Interviewer: What is the target, and where is its site?

Designer: It is a MazG-like NTP pyrophosphohydrolase domain-containing protein from Hyphomicrobiales, and the sequence may be just one domain of it. The site is mainly helical, with loops at either end. Every structure and change in binding discussed here is computed, not measured.

Interviewer: The target sequence is: MATITELTERVEQVSALYAERCDIRRDADWYLLKLQEEAGELVAEHLRSSGRGRVGERPEAALRAALEDEAADLLAQVLLFCRHNQIDVEAALERKWFAHLKRLDIAR

The starting design, a 66-residue minibinder, is: GMSFSEMVREADRLLDEARENGSSEALVKHLALMLKIMAALIENALDDDIWDEYEGFQKRIKAKLR

A model of the two together, with the target as the first chain:
Amino acid sequence: MATITELTERVEQVSALYAERCDIRRDADWYLLKLQEEAGELVAEHLRSSGRGRVGERPEAALRAALEDEAADLLAQVLLFCRHNQIDVEAALERKWFAHLKRLDIAR
Amino acid sequence: GMSFSEMVREADRLLDEARENGSSEALVKHLALMLKIMAALIENALDDDIWDEYEGFQKRIKAKLR
């Protein structure tokens, strides 16, 4: 099972390659712009896959694959943002989310 | 207010200004307008003309941000 660090390193390798080939400057604002763009694409694919948007001629399996792709794209951009800002995602999740799980078990 | 076509064209222009000139005002306006664009897509999700405009817009900004 890949760790968050391993996933982030592989996503960074791909992102850096695209930025070089396409002459994209990945400054601080780029990460914000990409995050919002990918979030919008996820919304659009959700609308299509849930019967609330235009599906065109695409079969259900293609709509599902597109939804999965946009979810992966958004996650990849979050990982890139955290890497750029030197954020320890696992520590933040432990502090903000996972700590609550132990409290519920202990209270019994 | 702005039509959907006007919103996507303005968001595209603001993206260029934010990227080329480093304008914080353009960045903020672009991000705020994107929220309105997505709300309009949700509200009009059965309108084929809206989807045509949105899909063309997404292709253009995707090419700019890759």

What does L to F at binder position 35 do?

Designer: Predicted affinity stays about the same. The starting design has no reliably predicted binding position, and a larger hydrophobic side chain here in its second helix does not give it one. The starting design stays.

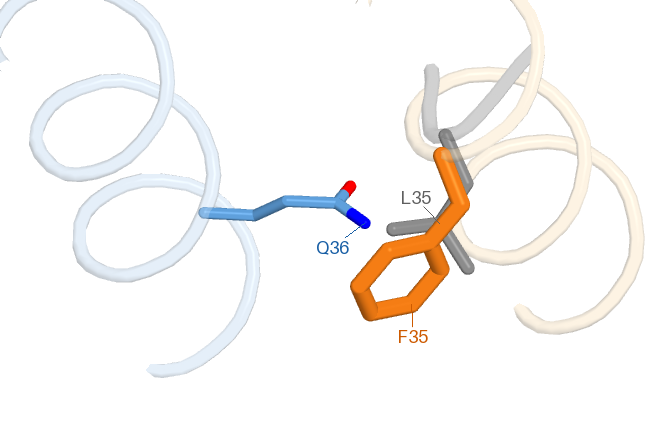
L to F at position 35 near target Q36, with the old side chain gray, the new one orange and target residues blue. Here and below, any dashes link polar atoms that lie close in one sampled model; the text counts only contacts that most of the models share.

Interviewer: What about L to Y at position 27, E to D at 55 and L to F at 65, together?

Designer: Predicted affinity decreases. The mutations lie in the second and third helices, but neither design docks convincingly, so there are no contacts to explain the drop. None is kept.

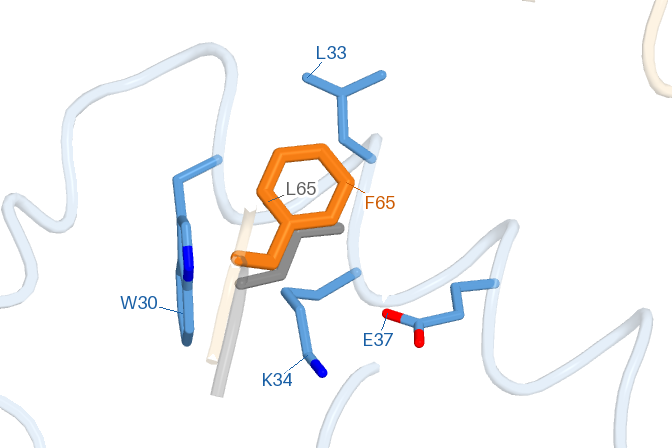
L to F at position 65, with target W30, L33, K34 and E37.

Interviewer: And R to L at position 66?

Designer: Predicted affinity increases, and a credible complex appears. The new leucine, the binder's last residue, rests against target C22 and I24. Those nonpolar side chains probably suit leucine better than a charged arginine. This becomes the best design so far.

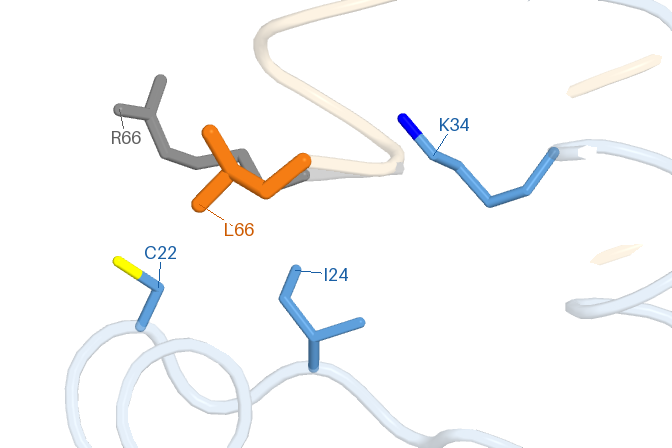
R to L at position 66, with target C22, I24 and K34.

Interviewer: How does L to D at position 46 fare?

Designer: It makes little difference to predicted affinity. This loop residue only grazes target R52, whether it is leucine or aspartate. Opposite charges might be expected to pair, but no salt bridge forms. Binder R19 picks up contact with target L33, to no clear benefit, and L46 stays.

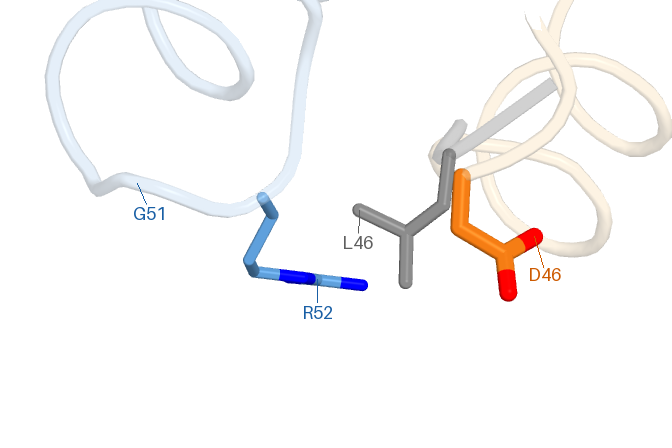
L to D at position 46, with target G51 and R52.

Interviewer: What happens with L to D at position 65?

Designer: Predicted affinity decreases. At the end of the third helix, L65 lies against target L33 and K34 and makes a backbone hydrogen bond with target W30. With aspartate, the binding position becomes uncertain again. A short, charged side chain likely cannot replace that nonpolar packing, so leucine remains.

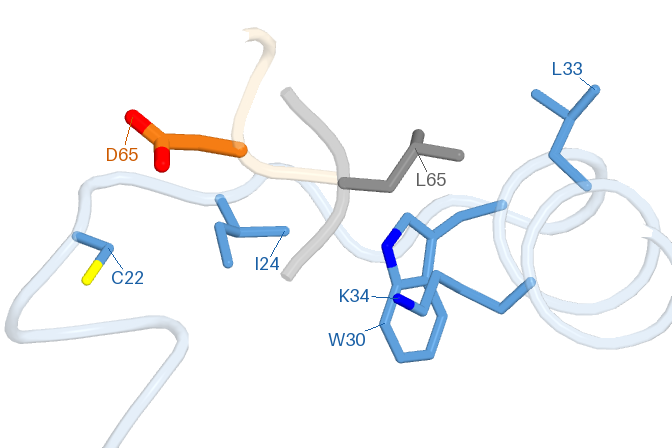
L to D at position 65, with target C22, I24, W30, L33 and K34.

Interviewer: And L to F at position 41?

Designer: This mutation increases predicted affinity. In the second helix, leucine touches target L47, while phenylalanine reaches both A44 and L47. The broader ring may cover this hydrophobic patch better. Other contacts shift too: binder I61 meets target E37, while binder Q58 loses its hydrogen bond to that residue. F41 joins the best design so far.

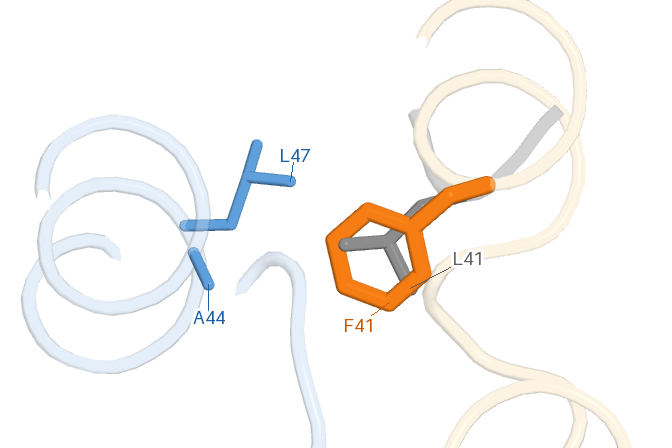
L to F at position 41, with target A44 and L47.

Interviewer: What about L to Y at position 31 with Y to E at 54?

Designer: Predicted affinity decreases sharply, and no reliable complex remains. Binder L31, in the second helix, had touched target L32 and made a backbone hydrogen bond with Q36. Binder Y54, in the third, only skimmed target G40 and A44. Tyrosine may crowd the first spot, or glutamate may be unwelcome at the second; the pair cannot tell us which. Both are dropped.

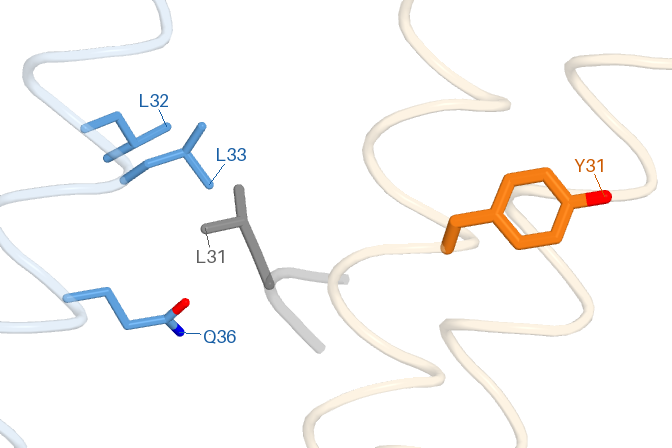
L to Y at position 31, with the variant laid onto the earlier design's pose beside target L32, L33 and Q36.

Interviewer: What does W to V at position 51 do?

Designer: Predicted affinity is essentially unchanged. This third-helix tryptophan spans target A44, R48, G53 and R54, whereas valine touches only R54. However, target R54 gains a backbone hydrogen bond with binder A45 and a salt bridge with binder D48, which may offset the lost packing. The best design so far keeps W51.

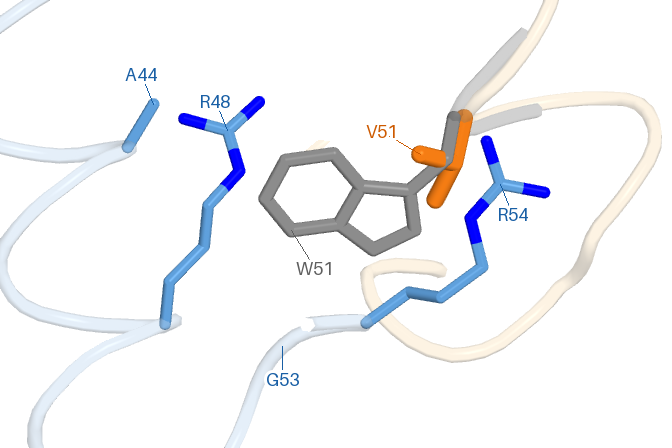
W to V at position 51, with target A44, R48, G53 and R54.

Interviewer: And A to N at position 18?

Designer: There is a large increase in predicted affinity. Alanine, in the first helix, has no consistent contact, but asparagine's amide hydrogen-bonds to target D29. Binder R19 and H30 also settle against target L33, and binder D48 pairs with target R54. Some contacts go, including binder K62's salt bridge to target E41. The new hydrogen bond plausibly helps seat the first helix, and N18 is carried forward.

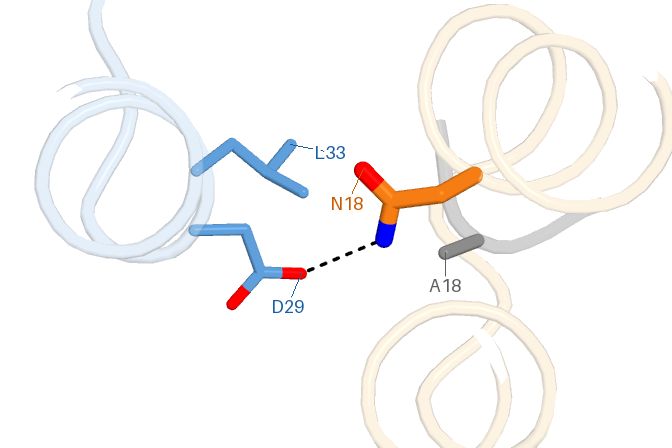
A to N at position 18, with target D29 and L33.

Interviewer: What if position 66 goes from L back to R?

Designer: Predicted affinity decreases. Arginine still touches target C22, but loses the packing against I24 and the backbone hydrogen bond with K34. Binder K62 regains its salt bridge to target E41, which is evidently not enough. This again suggests a nonpolar residue suits the binder's tail, and L66 stays.

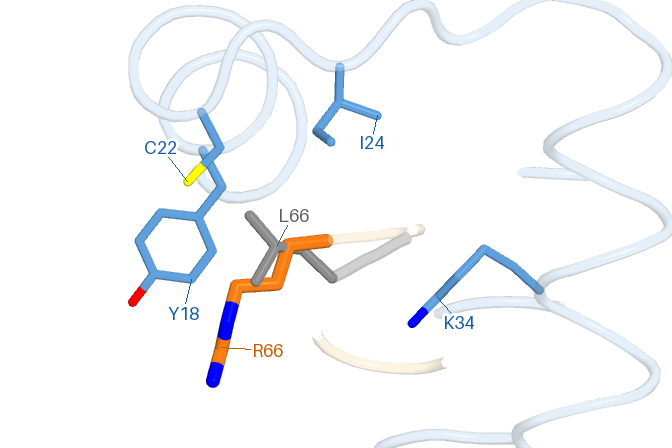
L to R at position 66, with target Y18, C22, I24 and K34.

Interviewer: How about H to Y at position 30, L to I at 31 and W to F at 51?

Designer: Together they decrease predicted affinity greatly. The two second-helix residues keep their partners, target L33 and Q36 respectively. Binder F51 loses target G53, and binder L66 loses its backbone hydrogen bond with target K34. These modest changes don't explain so large a drop, and no single mutation can be blamed. All are discarded.

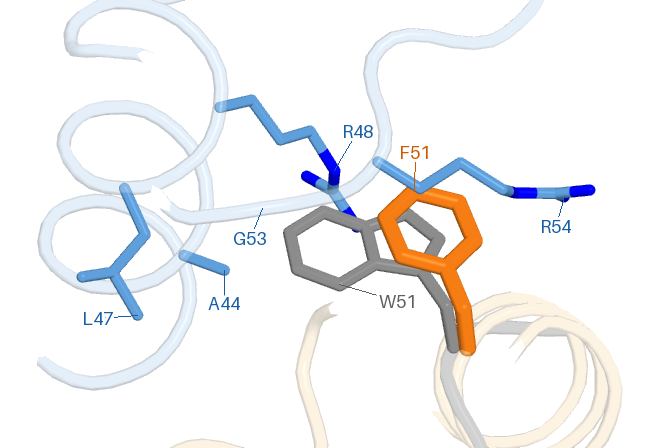
W to F at position 51, with target A44, L47, R48, G53 and R54.

Interviewer: And F to D at position 41?

Designer: A steep decrease in predicted affinity follows. Phenylalanine sits against target A44, which aspartate hardly reaches. Despite some new packing elsewhere, binder M38 loses target V43, and binder E55 loses its salt bridge to target R48. A charge probably fits this hydrophobic patch poorly, so F41 is retained.

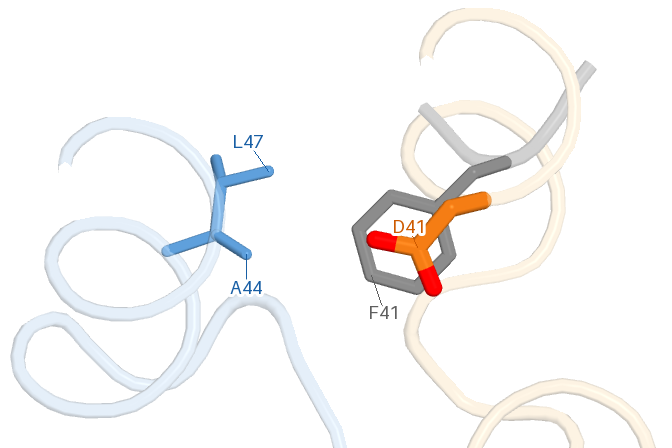
F to D at position 41, with target A44 and L47.

Interviewer: What comes of L to E at position 35, W to V at 51 and E to D at 55?

Designer: Predicted affinity increases. Binder L35 only brushed target Q36, whereas glutamate hydrogen-bonds to it. Binder V51 touches just target R54, and binder D55 preserves the salt bridge to target R48. Binder I42 also gains target L47, and binder Q58 hydrogen-bonds to target E41. A polar partner for Q36 is an appealing explanation, especially as valine alone was neutral earlier, but this variant does not isolate it. All three enter the best design so far.

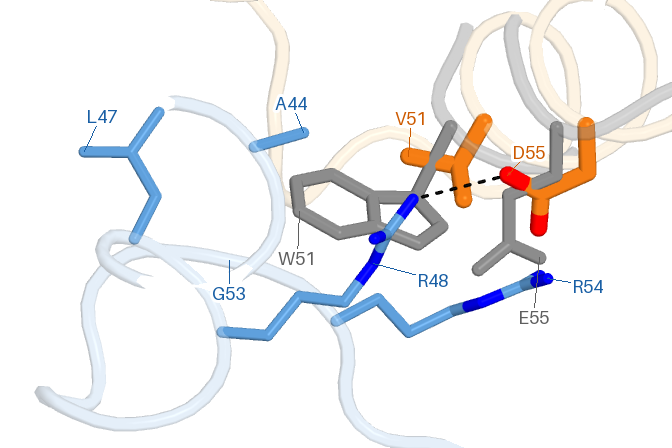
W to V at position 51 and E to D at 55, with target A44, L47, R48, G53 and R54.

Interviewer: And K to G at position 62?

Designer: Predicted affinity hardly moves. This third-helix lysine sits near the like charge of target K34. Glycine removes that pairing and scarcely touches target E37, while binder L31 loses target L33. Any relief from repulsion may be small, or offset by glycine's poor fit in helices. K62 remains.

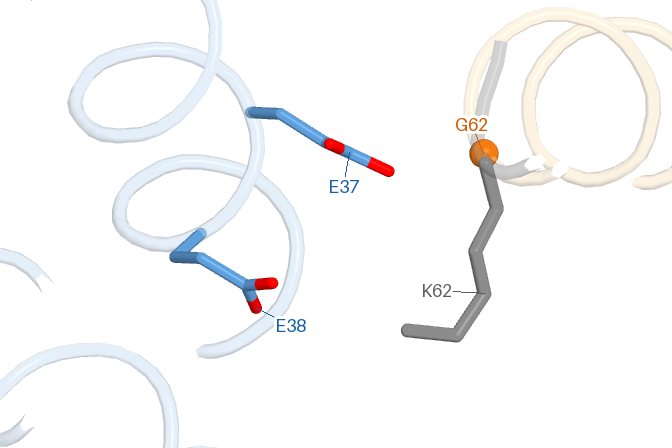
K to G at position 62, with target E37 and E38.

Interviewer: What about M to Y at position 34 with D to E at 55?

Designer: The pair increases predicted affinity. In the second helix, methionine touches target Q36, while tyrosine's ring extends across Q36 and E37. The longer glutamate at binder position 55 forms salt bridges with both target R48 and R54, where aspartate reached only R48. Binder Y54 also packs against target A44. Either mutation could be responsible, and both are kept.

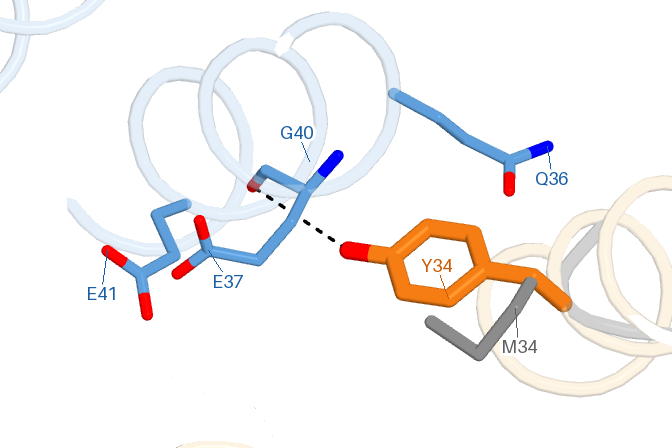
M to Y at position 34, with target Q36, E37, G40 and E41.

Interviewer: And A to S at position 45 with E to R at 55?

Designer: Predicted affinity decreases by a wide margin. At binder position 55, the salt bridges give way to a positive charge near target R54. In the binder's loop, residue 45 shifts its backbone hydrogen bond from target R54 to G53. Binder E35 also loses its bond to target Q36. Repulsion is a likely cause, though serine may contribute. Neither mutation is kept.

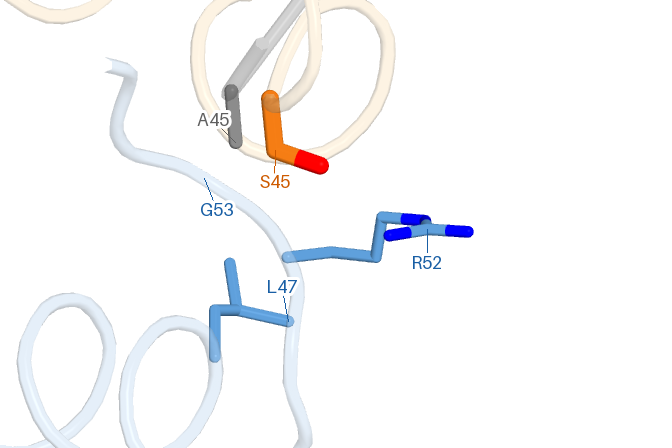
A to S at position 45, with target L47, R52 and G53.

Interviewer: What does R to D at position 19 do?

Designer: It brings a large decrease in predicted affinity. Although close to the positive target R25, this first-helix arginine hydrogen-bonds with that residue's backbone, forms a salt bridge with target D27 and lies against target W30 and L33. Aspartate trades all that for a salt bridge with R25, and distant contacts such as binder I42 with target L47 disappear. Arginine's reach and varied interactions seem to outweigh one nearby like charge, so R19 stays.

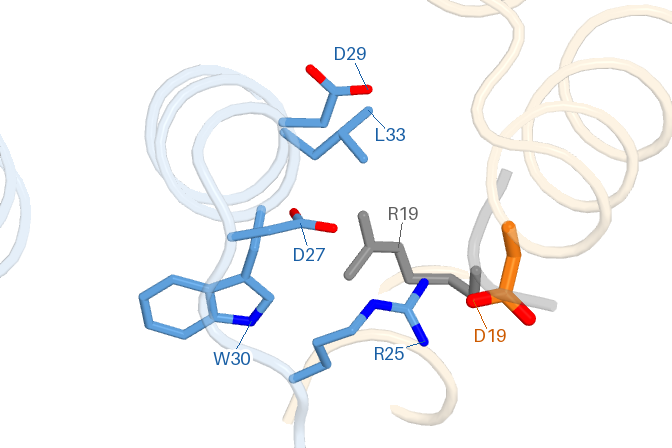
R to D at position 19, with target R25, D27, D29, W30 and L33.

Interviewer: Which design is best overall?

Designer: The one carrying N18, Y34, E35, F41, V51 and L66, with position 55 back at its original glutamate. Its predicted affinity is far above that of the starting design, and its interface is modelled with confidence.

Its sequence is: GMSFSEMVREADRLLDENRENGSSEALVKHLALYEKIMAAFIENALDDDIVDEYEGFQKRIKAKLL

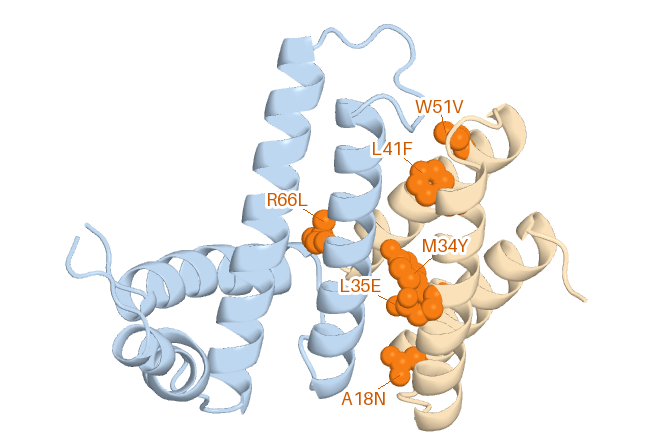
The whole final complex, with the target pale blue, the binder pale orange and side chains that differ from the start as orange spheres.

Interviewer: So what does this target want from a binder?

Designer: The predictions favor hydrophobic side chains at two patches. Binder L65 and L66 cover target C22, I24, W30 and L33, while binder M38, F41 and I42 cover target V43, A44 and L47. They also favor well-placed polar groups in the first helix: asparagine at 18 for target D29, and arginine at 19 for target D27 and the R25 backbone.

With less certainty, because these mutations came in groups, they favor binder Y34 and E35 beside target Q36, and an acid at binder position 55 facing target R48 and R54. Binder positions 46, 51 and 62 tolerate the substitutions tried.

The predictions argue against aspartate at binder positions 19, 41 and 65, arginine at 66 and probably arginine at 55. Changes at binder position 31 call for caution, since both variants that alter it do much worse, though each carries other mutations.